# Reading a minibinder interface, side chain by side chain

A tryptophan sits among charged residues on the surface of our target, a leucine rich repeat variant. Beyond it, the site runs past a tyrosine and into a patch rich in leucines. We followed a helical, 73-residue minibinder through a series of mutations against this surface.

Target sequence: MAGHPNTPPETLAALGAEFPAEVLGNPALPLLRLAQPGLLARWPVRTLEALAAAPAAPVWLLRLAAAHEKIDVQLAAVTRPDLPGDVLLKLSHSPFWTIREAVARKPQLPPGVLGQLGHDLDYGVRLSVANRSDLSRELRGALRRDPHPLVRAVVILGEPQVSELSLS

Starting binder: FEKYFKGLNKPDLRIMLRAKEFILIVAKAPGIKDTSEIFDEASRAIDNSGAKTASEKRKVVVDFALEYIERKA

Predicted structure:
Amino acid sequence: MAGHPNTPPETLAALGAEFPAEVLGNPALPLLRLAQPGLLARWPVRTLEALAAAPAAPVWLLRLAAAHEKIDVQLAAVTRPDLPGDVLLKLSHSPFWTIREAVARKPQLPPGVLGQLGHDLDYGVRLSVANRSDLSRELRGALRRDPHPLVRAVVILGEPQVSELSLS
Amino acid sequence: FEKYFKGLNKPDLRIMLRAKEFILIVAKAPGIKDTSEIFDEASRAIDNSGAKTASEKRKVVVDFALEYIERKA
């Protein structure tokens, strides 16, 4: 049923939570996206979560998930290990600190995103940046002067020192 | 420390997950032998504080993390 090309839109939405791979492989899905772009964004949160987390999720779906108003849909996208740079950039501007914090922990980020998140309004996001080993000298300096004492403590803890250079 | 996650709604769960992440960051400090020990210390700090809400418990964890880093310095 979930993979059947004539499956109605509301049936695809209902089945997507339990059979995300089959729904993602259904040729009706890209056609529905083009014909009714606003409809997919209004699908149940549990459906969009399952679709965005599935290995076969196409990039256009991840872009939809990253732009979604509900945190749980964005969270399903941000937890993926294989996000394109434009999706990561979108998520870095999320209104939810949970999402921005998750972006700050990603191993590789588009240019400028680390600097942006290092000046985030939320101290927990800045703390996630401070915990990284790939900070520029300029960003490290800013975090040393951060208004939050835990951010300052963590960035200082991670600083290279003459004695620390022998450990790496 | 896992005991603090029971029965939480999603917003409170996210707050406690953030608190756990702060402890994990501190656990990376040089000289830490057993990460379970730092979580046990954080749990005792929470229990001794009288904190009731997830937000109060997270604040206790922040203060604990600062004190822990200072002790290891």

In the starting model, the binder's helix 1 ran along the site. Its Lys10, Arg14 and Arg18 faced the target's acidic residues near Trp97, while its Phe22, Ile25 and Ala29 lay on more hydrophobic ground. Helix 3 covered the target's Tyr123, Pro149, Leu150 and Ala153.

Nothing here was measured: the structures and the effects on binding are a prediction model's guesses, though presumably reasonable ones. Each trial mutated the best binder so far, called the reference. Of the residues discussed, those numbered below 70 belong to the binder and the rest to the target.

## 1. Phe22Met + Lys28Arg

In helix 1, Phe22 rested against the target's Tyr123, Gly124 and Leu127, while Lys28 only grazed Asn131. Predicted binding was sharply reduced. The model could not place the variant reliably, leaving no new contacts to read. Losing the ring may have mattered, but the two mutations were not separated.

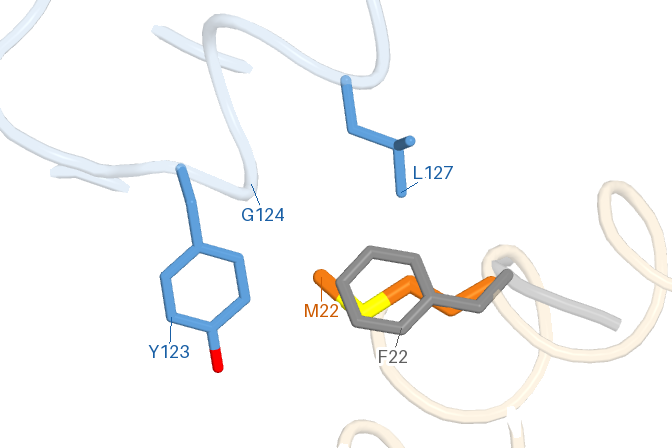
Phe22Met beside target Tyr123, Gly124 and Leu127, with the old side chain gray, the new one orange and target residues blue. Dashes in these pictures mark polar contacts in a single prediction; the description keeps to bonds found in a majority of the models.

## 2. Arg14Pro

Arg14 lay against the target's Ile71 and formed a salt bridge with Asp72. The variant scored far below the reference and had no dependable docked position. Proline removes the positive charge and cannot donate a backbone hydrogen bond, so it probably both cost the salt bridge and disturbed helix 1.

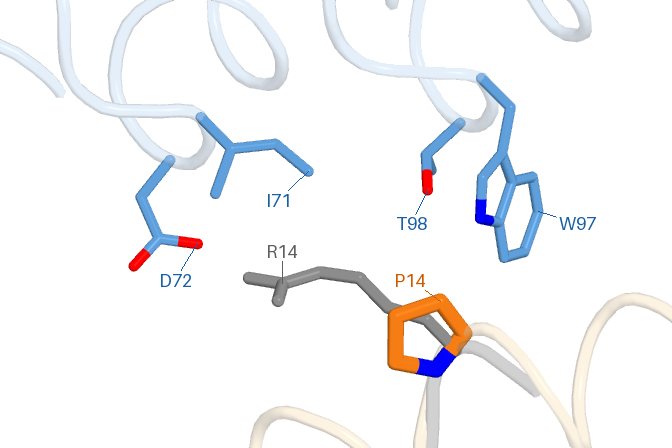
Arg14Pro laid onto the earlier design's pose, near target Ile71, Asp72, Trp97 and Thr98.

## 3. Arg58Lys

Arg58, in helix 3, made only glancing contact with the target's Tyr123. Predicted binding was improved, and this variant became the reference. Lys58 formed a hydrogen bond to Tyr123, perhaps because the shorter side chain put its polar tip at a more suitable distance.

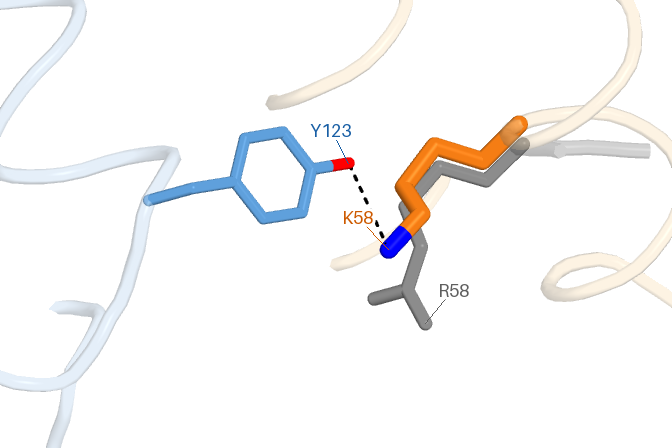
Arg58Lys next to target Tyr123.

## 4. Lys58Asp + Ala65Ser

Lys58 held that hydrogen bond, and Ala65, further along helix 3, sat against the target's Leu150. The pair was predicted to be damaging. Asp58 still bonded to Tyr123 and Ser65 still met Leu150, though the binder's Ile25 lost Leu127. The contacts explain little, but a hydroxyl beside leucine or an added negative charge near an acidic site could each be unfavorable.

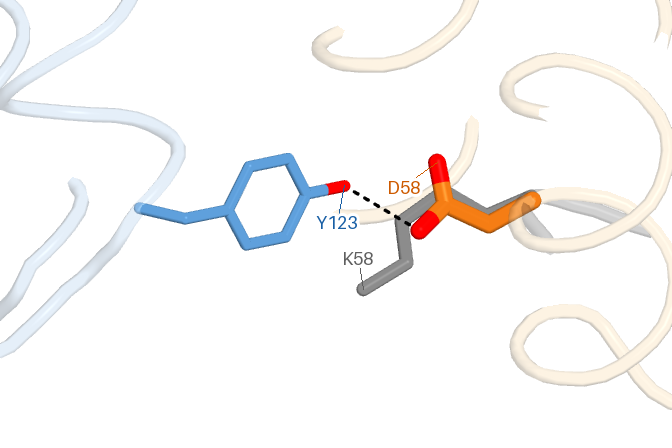
Lys58Asp next to target Tyr123.

## 5. Ile25Tyr + Lys58Leu

Ile25 nestled among the target's Leu127, Asn131 and Val154, while Lys58 bonded to Tyr123. By the score, the variant was far inferior, and no trustworthy complex emerged. Tyrosine may be too bulky for the space isoleucine filled, and leucine's side chain cannot form a hydrogen bond. Either could have contributed.

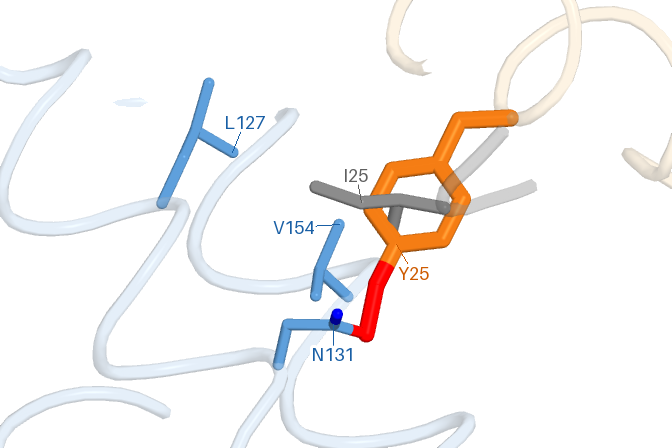
Ile25Tyr among target Leu127, Asn131 and Val154.

## 6. Arg14Tyr + Phe22Lys

In the reference, Arg14 touched the target's Ile71 and Thr98 and paired with Asp72, and Phe22 covered Tyr123, Gly124 and Leu127. Replacing both was predicted to diminish binding greatly, and the binder's placement became uncertain. Plausibly, it was costly to give up a salt bridge while pushing a charge toward a largely nonpolar surface.

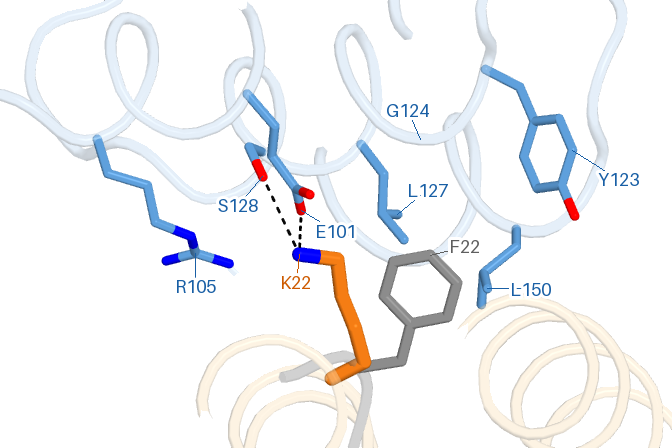
Phe22Lys with surrounding target residues, including Tyr123, Gly124, Leu127 and Leu150.

## 7. Glu21Asn + Phe22Val

Glu21 leaned on the target's Arg105, next to where Phe22 met Tyr123, Gly124 and Leu127. This variant scored above the reference, and both mutations were carried forward.

Asn21 only brushed Glu101 and Arg105, while Val22 settled against Leu150. The binder's Ile32 replaced Ala29 against the target's Leu157, and Lys58 lost its hydrogen bond. A compact hydrophobic residue at 22 may have let the helix seat differently, though the gain could also have come from Asn21.

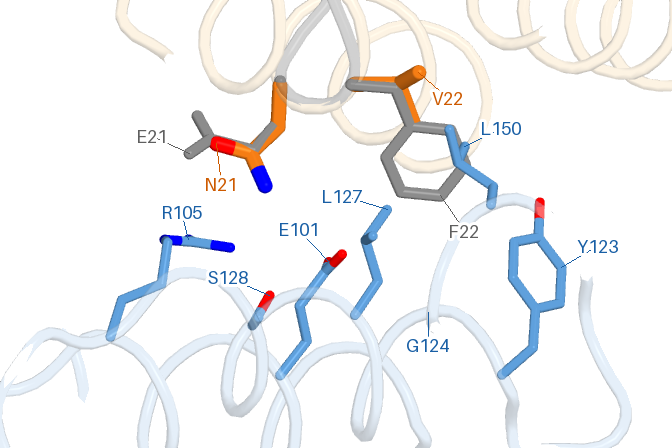
Phe22Val and Glu21Asn near target residues including Glu101, Arg105, Tyr123, Leu127 and Leu150.

## 8. Ala65Leu

Ala65 tucked its methyl group against the target's Leu150. With leucine there, predicted binding was reduced. Despite its size, Leu65 hardly reached Leu150. Elsewhere, Val22 gained Leu127, Val62 gained Leu150, and Ala29 took Leu157 back from Ile32. The extra bulk seems to have shifted the binder, but these contacts do not clearly explain the loss.

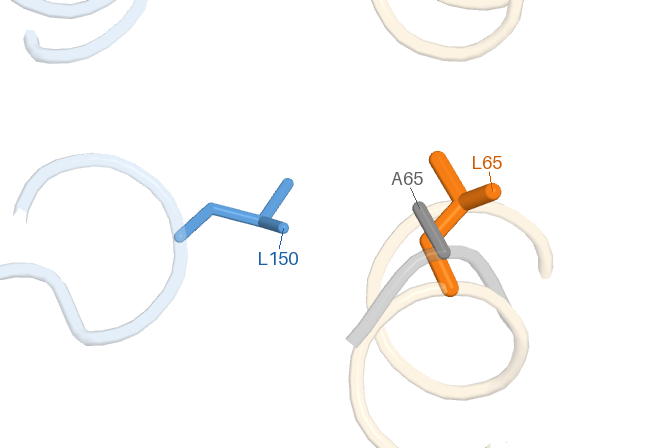
Ala65Leu beside target Leu150.

## 9. Lys10His + Val62Ile

Lys10 formed a salt bridge with the target's Asp72, and Val62 skimmed Tyr123, His148 and Leu150. The variant scored below the reference. Ile62 made firmer contact with Leu150, but His10 found no lasting partner, and the bridges from Arg14 to Asp72 and from Arg18 to Glu101 disappeared. Histidine is mostly uncharged at neutral pH, which may have loosened this end of the interface.

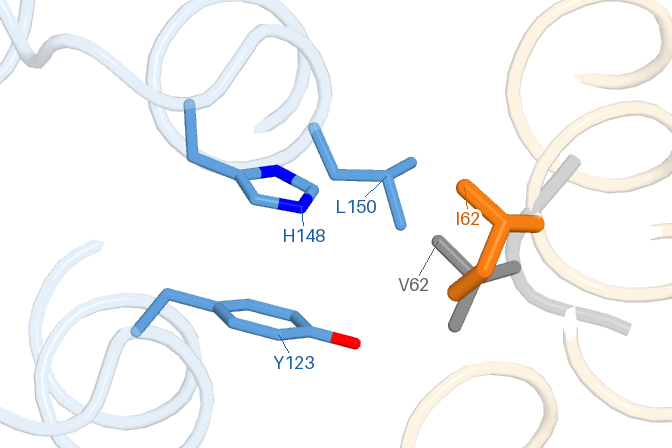
Val62Ile near target Tyr123, His148 and Leu150.

## 10. Arg18Phe

Arg18 lay along the target's Trp97 and Gly124 while bridging to Glu101 and Asp122. The mutation was predicted to be severely damaging. Phe18 still touched Trp97, Glu101 and Gly124 but could form no salt bridges, and Lys10 lost its bridge to Asp72 as well. Since the local packing survived, arginine's charge was probably what the site missed.

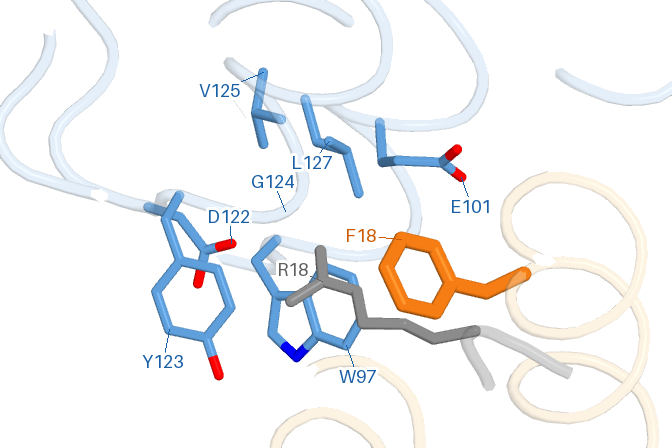
Arg18Phe amid target residues including Trp97, Glu101, Asp122 and Gly124.

## 11. Val22Ala + Ile25Phe

Val22 contacted the target's Leu150, and Ile25 fitted between Leu127, Asn131 and Val154. Predicted binding was greatly reduced, and the model settled on no reliable arrangement. As in trial 5, a ring at 25 may have been too large, although alanine at 22 could also have left a gap.

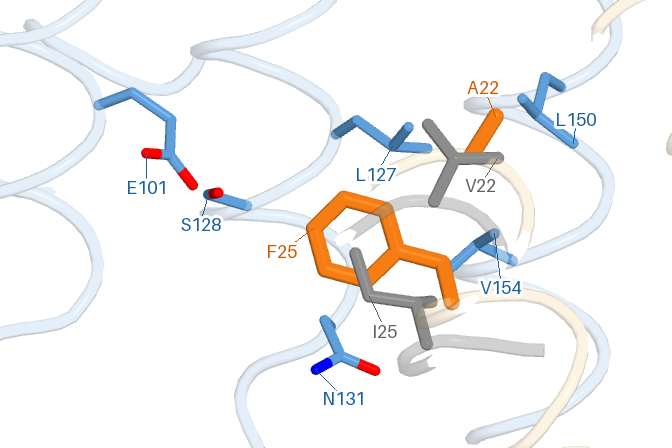
Ile25Phe and Val22Ala with target residues including Leu127, Asn131, Leu150 and Val154.

## 12. Ile32Phe + Leu66Lys

Ile32, in a binder loop, touched the target's Leu157, and Leu66 in helix 3 covered Pro149 and Leu150. The result scored far below the reference. Phe32 made no consistent target contact, while Lys66 stayed against Pro149 and Leu150. Likely costs were the lost loop contact and a charge placed on a hydrophobic patch.

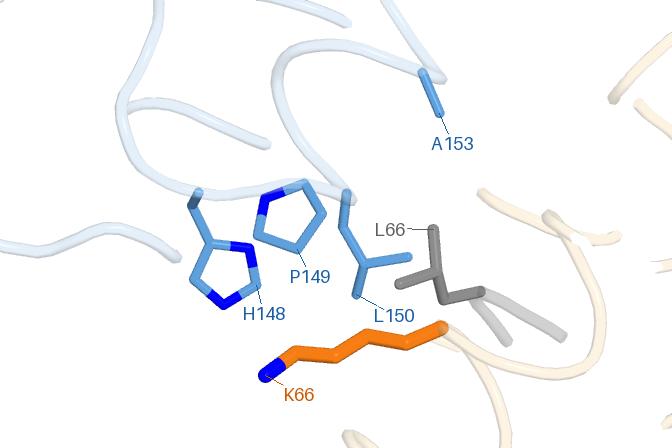
Leu66Lys beside target His148, Pro149, Leu150 and Ala153.

## 13. Pro30Leu + Ala65Leu

Pro30, at the end of helix 1, lightly touched the target's Leu157 and Gly158, and Ala65 sat against Leu150. Together the mutations were predicted to boost binding, and both entered the reference.

Leu30 rested on Leu157, whereas Leu65 again only grazed Leu150. Val22 gained Leu127, Lys28 formed a hydrogen bond to the backbone of Asn131, and Ala29 met Leu157 as Ile32 and Ile69 left it. Because Ala65Leu alone had scored below the same reference, the credit points to Pro30Leu. Leucine probably offered more hydrophobic surface and suited the helix better than proline.

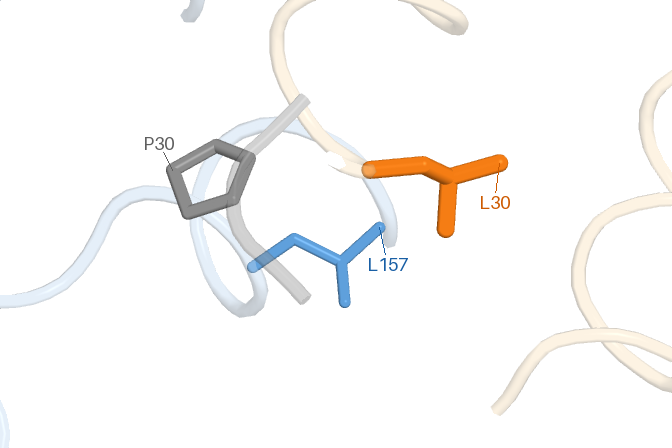
Pro30Leu near target Leu157, with the old binder laid onto the new pose.

## 14. Arg18Ser + Lys58Ile

Arg18 still contacted the target's Trp97 and Gly124 and bridged to Glu101 and Asp122, while Lys58 only skimmed Tyr123. The variant was far inferior by the score. Ser18 kept just Trp97, Ile58 remained marginal, and Arg14 lost its bridge to Asp72. In light of trial 10, removing Arg18 was the likelier cause.

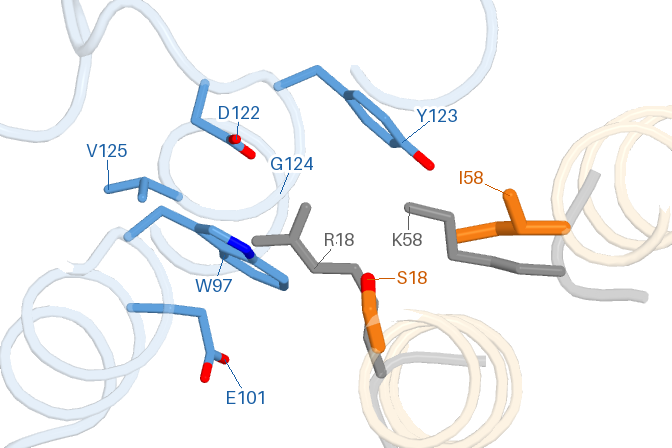
Arg18Ser and Lys58Ile with target residues including Trp97, Glu101, Asp122 and Tyr123.

## 15. Arg14Tyr + Ile15Lys

Arg14 touched the target's Ile71 and paired with Asp72, and Ile15 lay at the fringe of Trp97. Predicted binding was reduced. Tyr14 spread across Ile71, Trp97 and Thr98, while Lys15 had no stable partner. The ring's packing may have partly offset the lost salt bridge, but its effect cannot be separated from the lysine's.

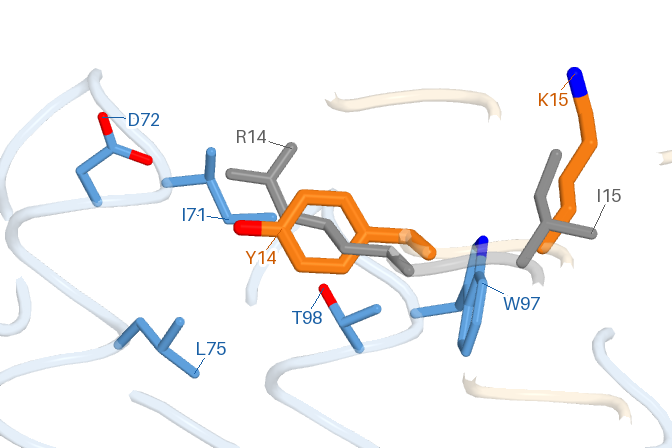
Arg14Tyr and Ile15Lys near target Ile71, Asp72, Leu75, Trp97 and Thr98.

## 16. Leu66Val

Leu66 lay over the target's Pro149 and Leu150. Valine was predicted to be tolerated, scoring about level with the reference, which was kept. Val66 held the same partners, and neighboring Leu65 closed onto Leu150. A smaller hydrophobic side chain apparently sufficed here.

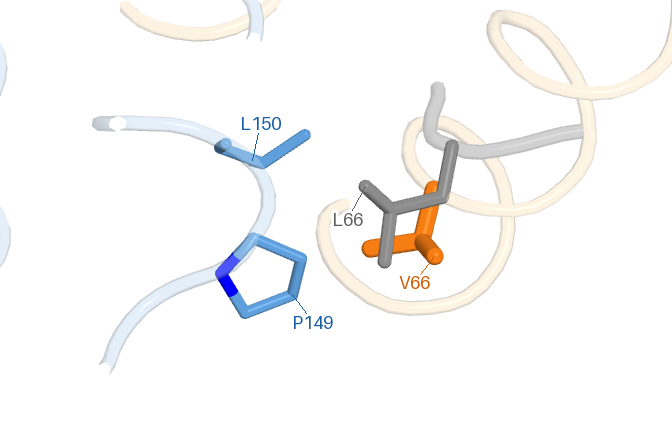
Leu66Val against target Pro149 and Leu150.

## 17. Lys10Tyr + Ile15Val

Lys10 paired with the target's Asp72, and Ile15 just reached Trp97. The mutations were predicted to diminish binding sharply. Neither new side chain kept hold of the target, and the bridges from Arg14 to Asp72 and from Arg18 to Glu101 vanished. The same losses appeared in trial 9, suggesting that Lys10 helps steady the charged network.

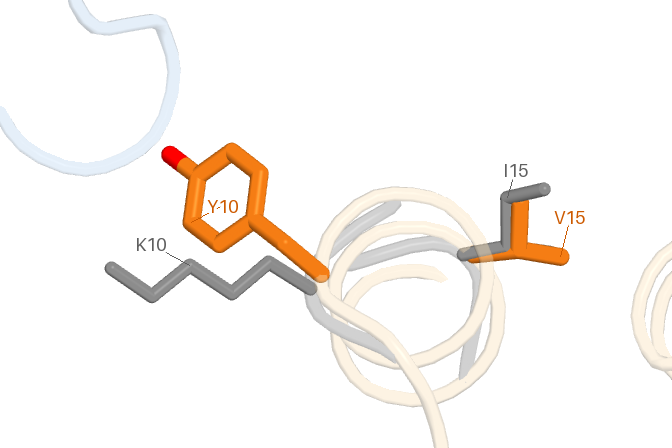
Lys10Tyr and Ile15Val, with the old binder laid onto the new pose and no target residue close enough to draw.

## What the target wants

The best design came from trial 13. It carried Glu21Asn + Phe22Val + Pro30Leu + Arg58Lys + Ala65Leu and scored far above the start, with an interface the model was confident about.

Final binder: FEKYFKGLNKPDLRIMLRAKNVILIVAKALGIKDTSEIFDEASRAIDNSGAKTASEKKKVVVDFLLEYIERKA

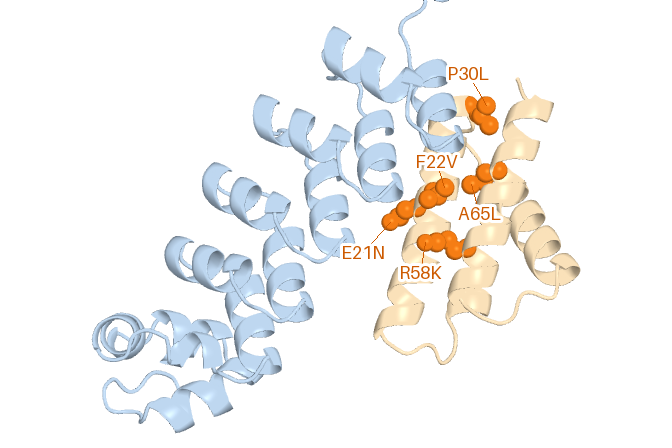
The final complex, with the target pale blue, the binder pale orange and side chains that differ from the start as orange spheres.

The predictions favored a positive stripe on the binder's helix 1, with Lys10 and Arg14 facing the target's Asp72, and Arg18 reaching along Trp97 to Glu101 and Asp122. Every variant that replaced one of these scored lower, and the clearest evidence was for Arg18.

Beyond that stripe, they favored aliphatic side chains: Val22 and Ile25 around the target's Leu127, Leu30 on Leu157, and leucine or valine at 66 over Pro149 and Leu150. Lysine was preferred to arginine at 58, though its hydrogen bond did not persist. Asn21 and Val22 were supported only as a pair, and Leu65 came along without showing a benefit of its own.

The predictions argued against proline at 14 and against neutralizing the stripe. More tentatively, since these mutations came in pairs, they disfavored aromatic rings at 25 and lysine at 22 or 66, where the binder meets the target's hydrophobic patch.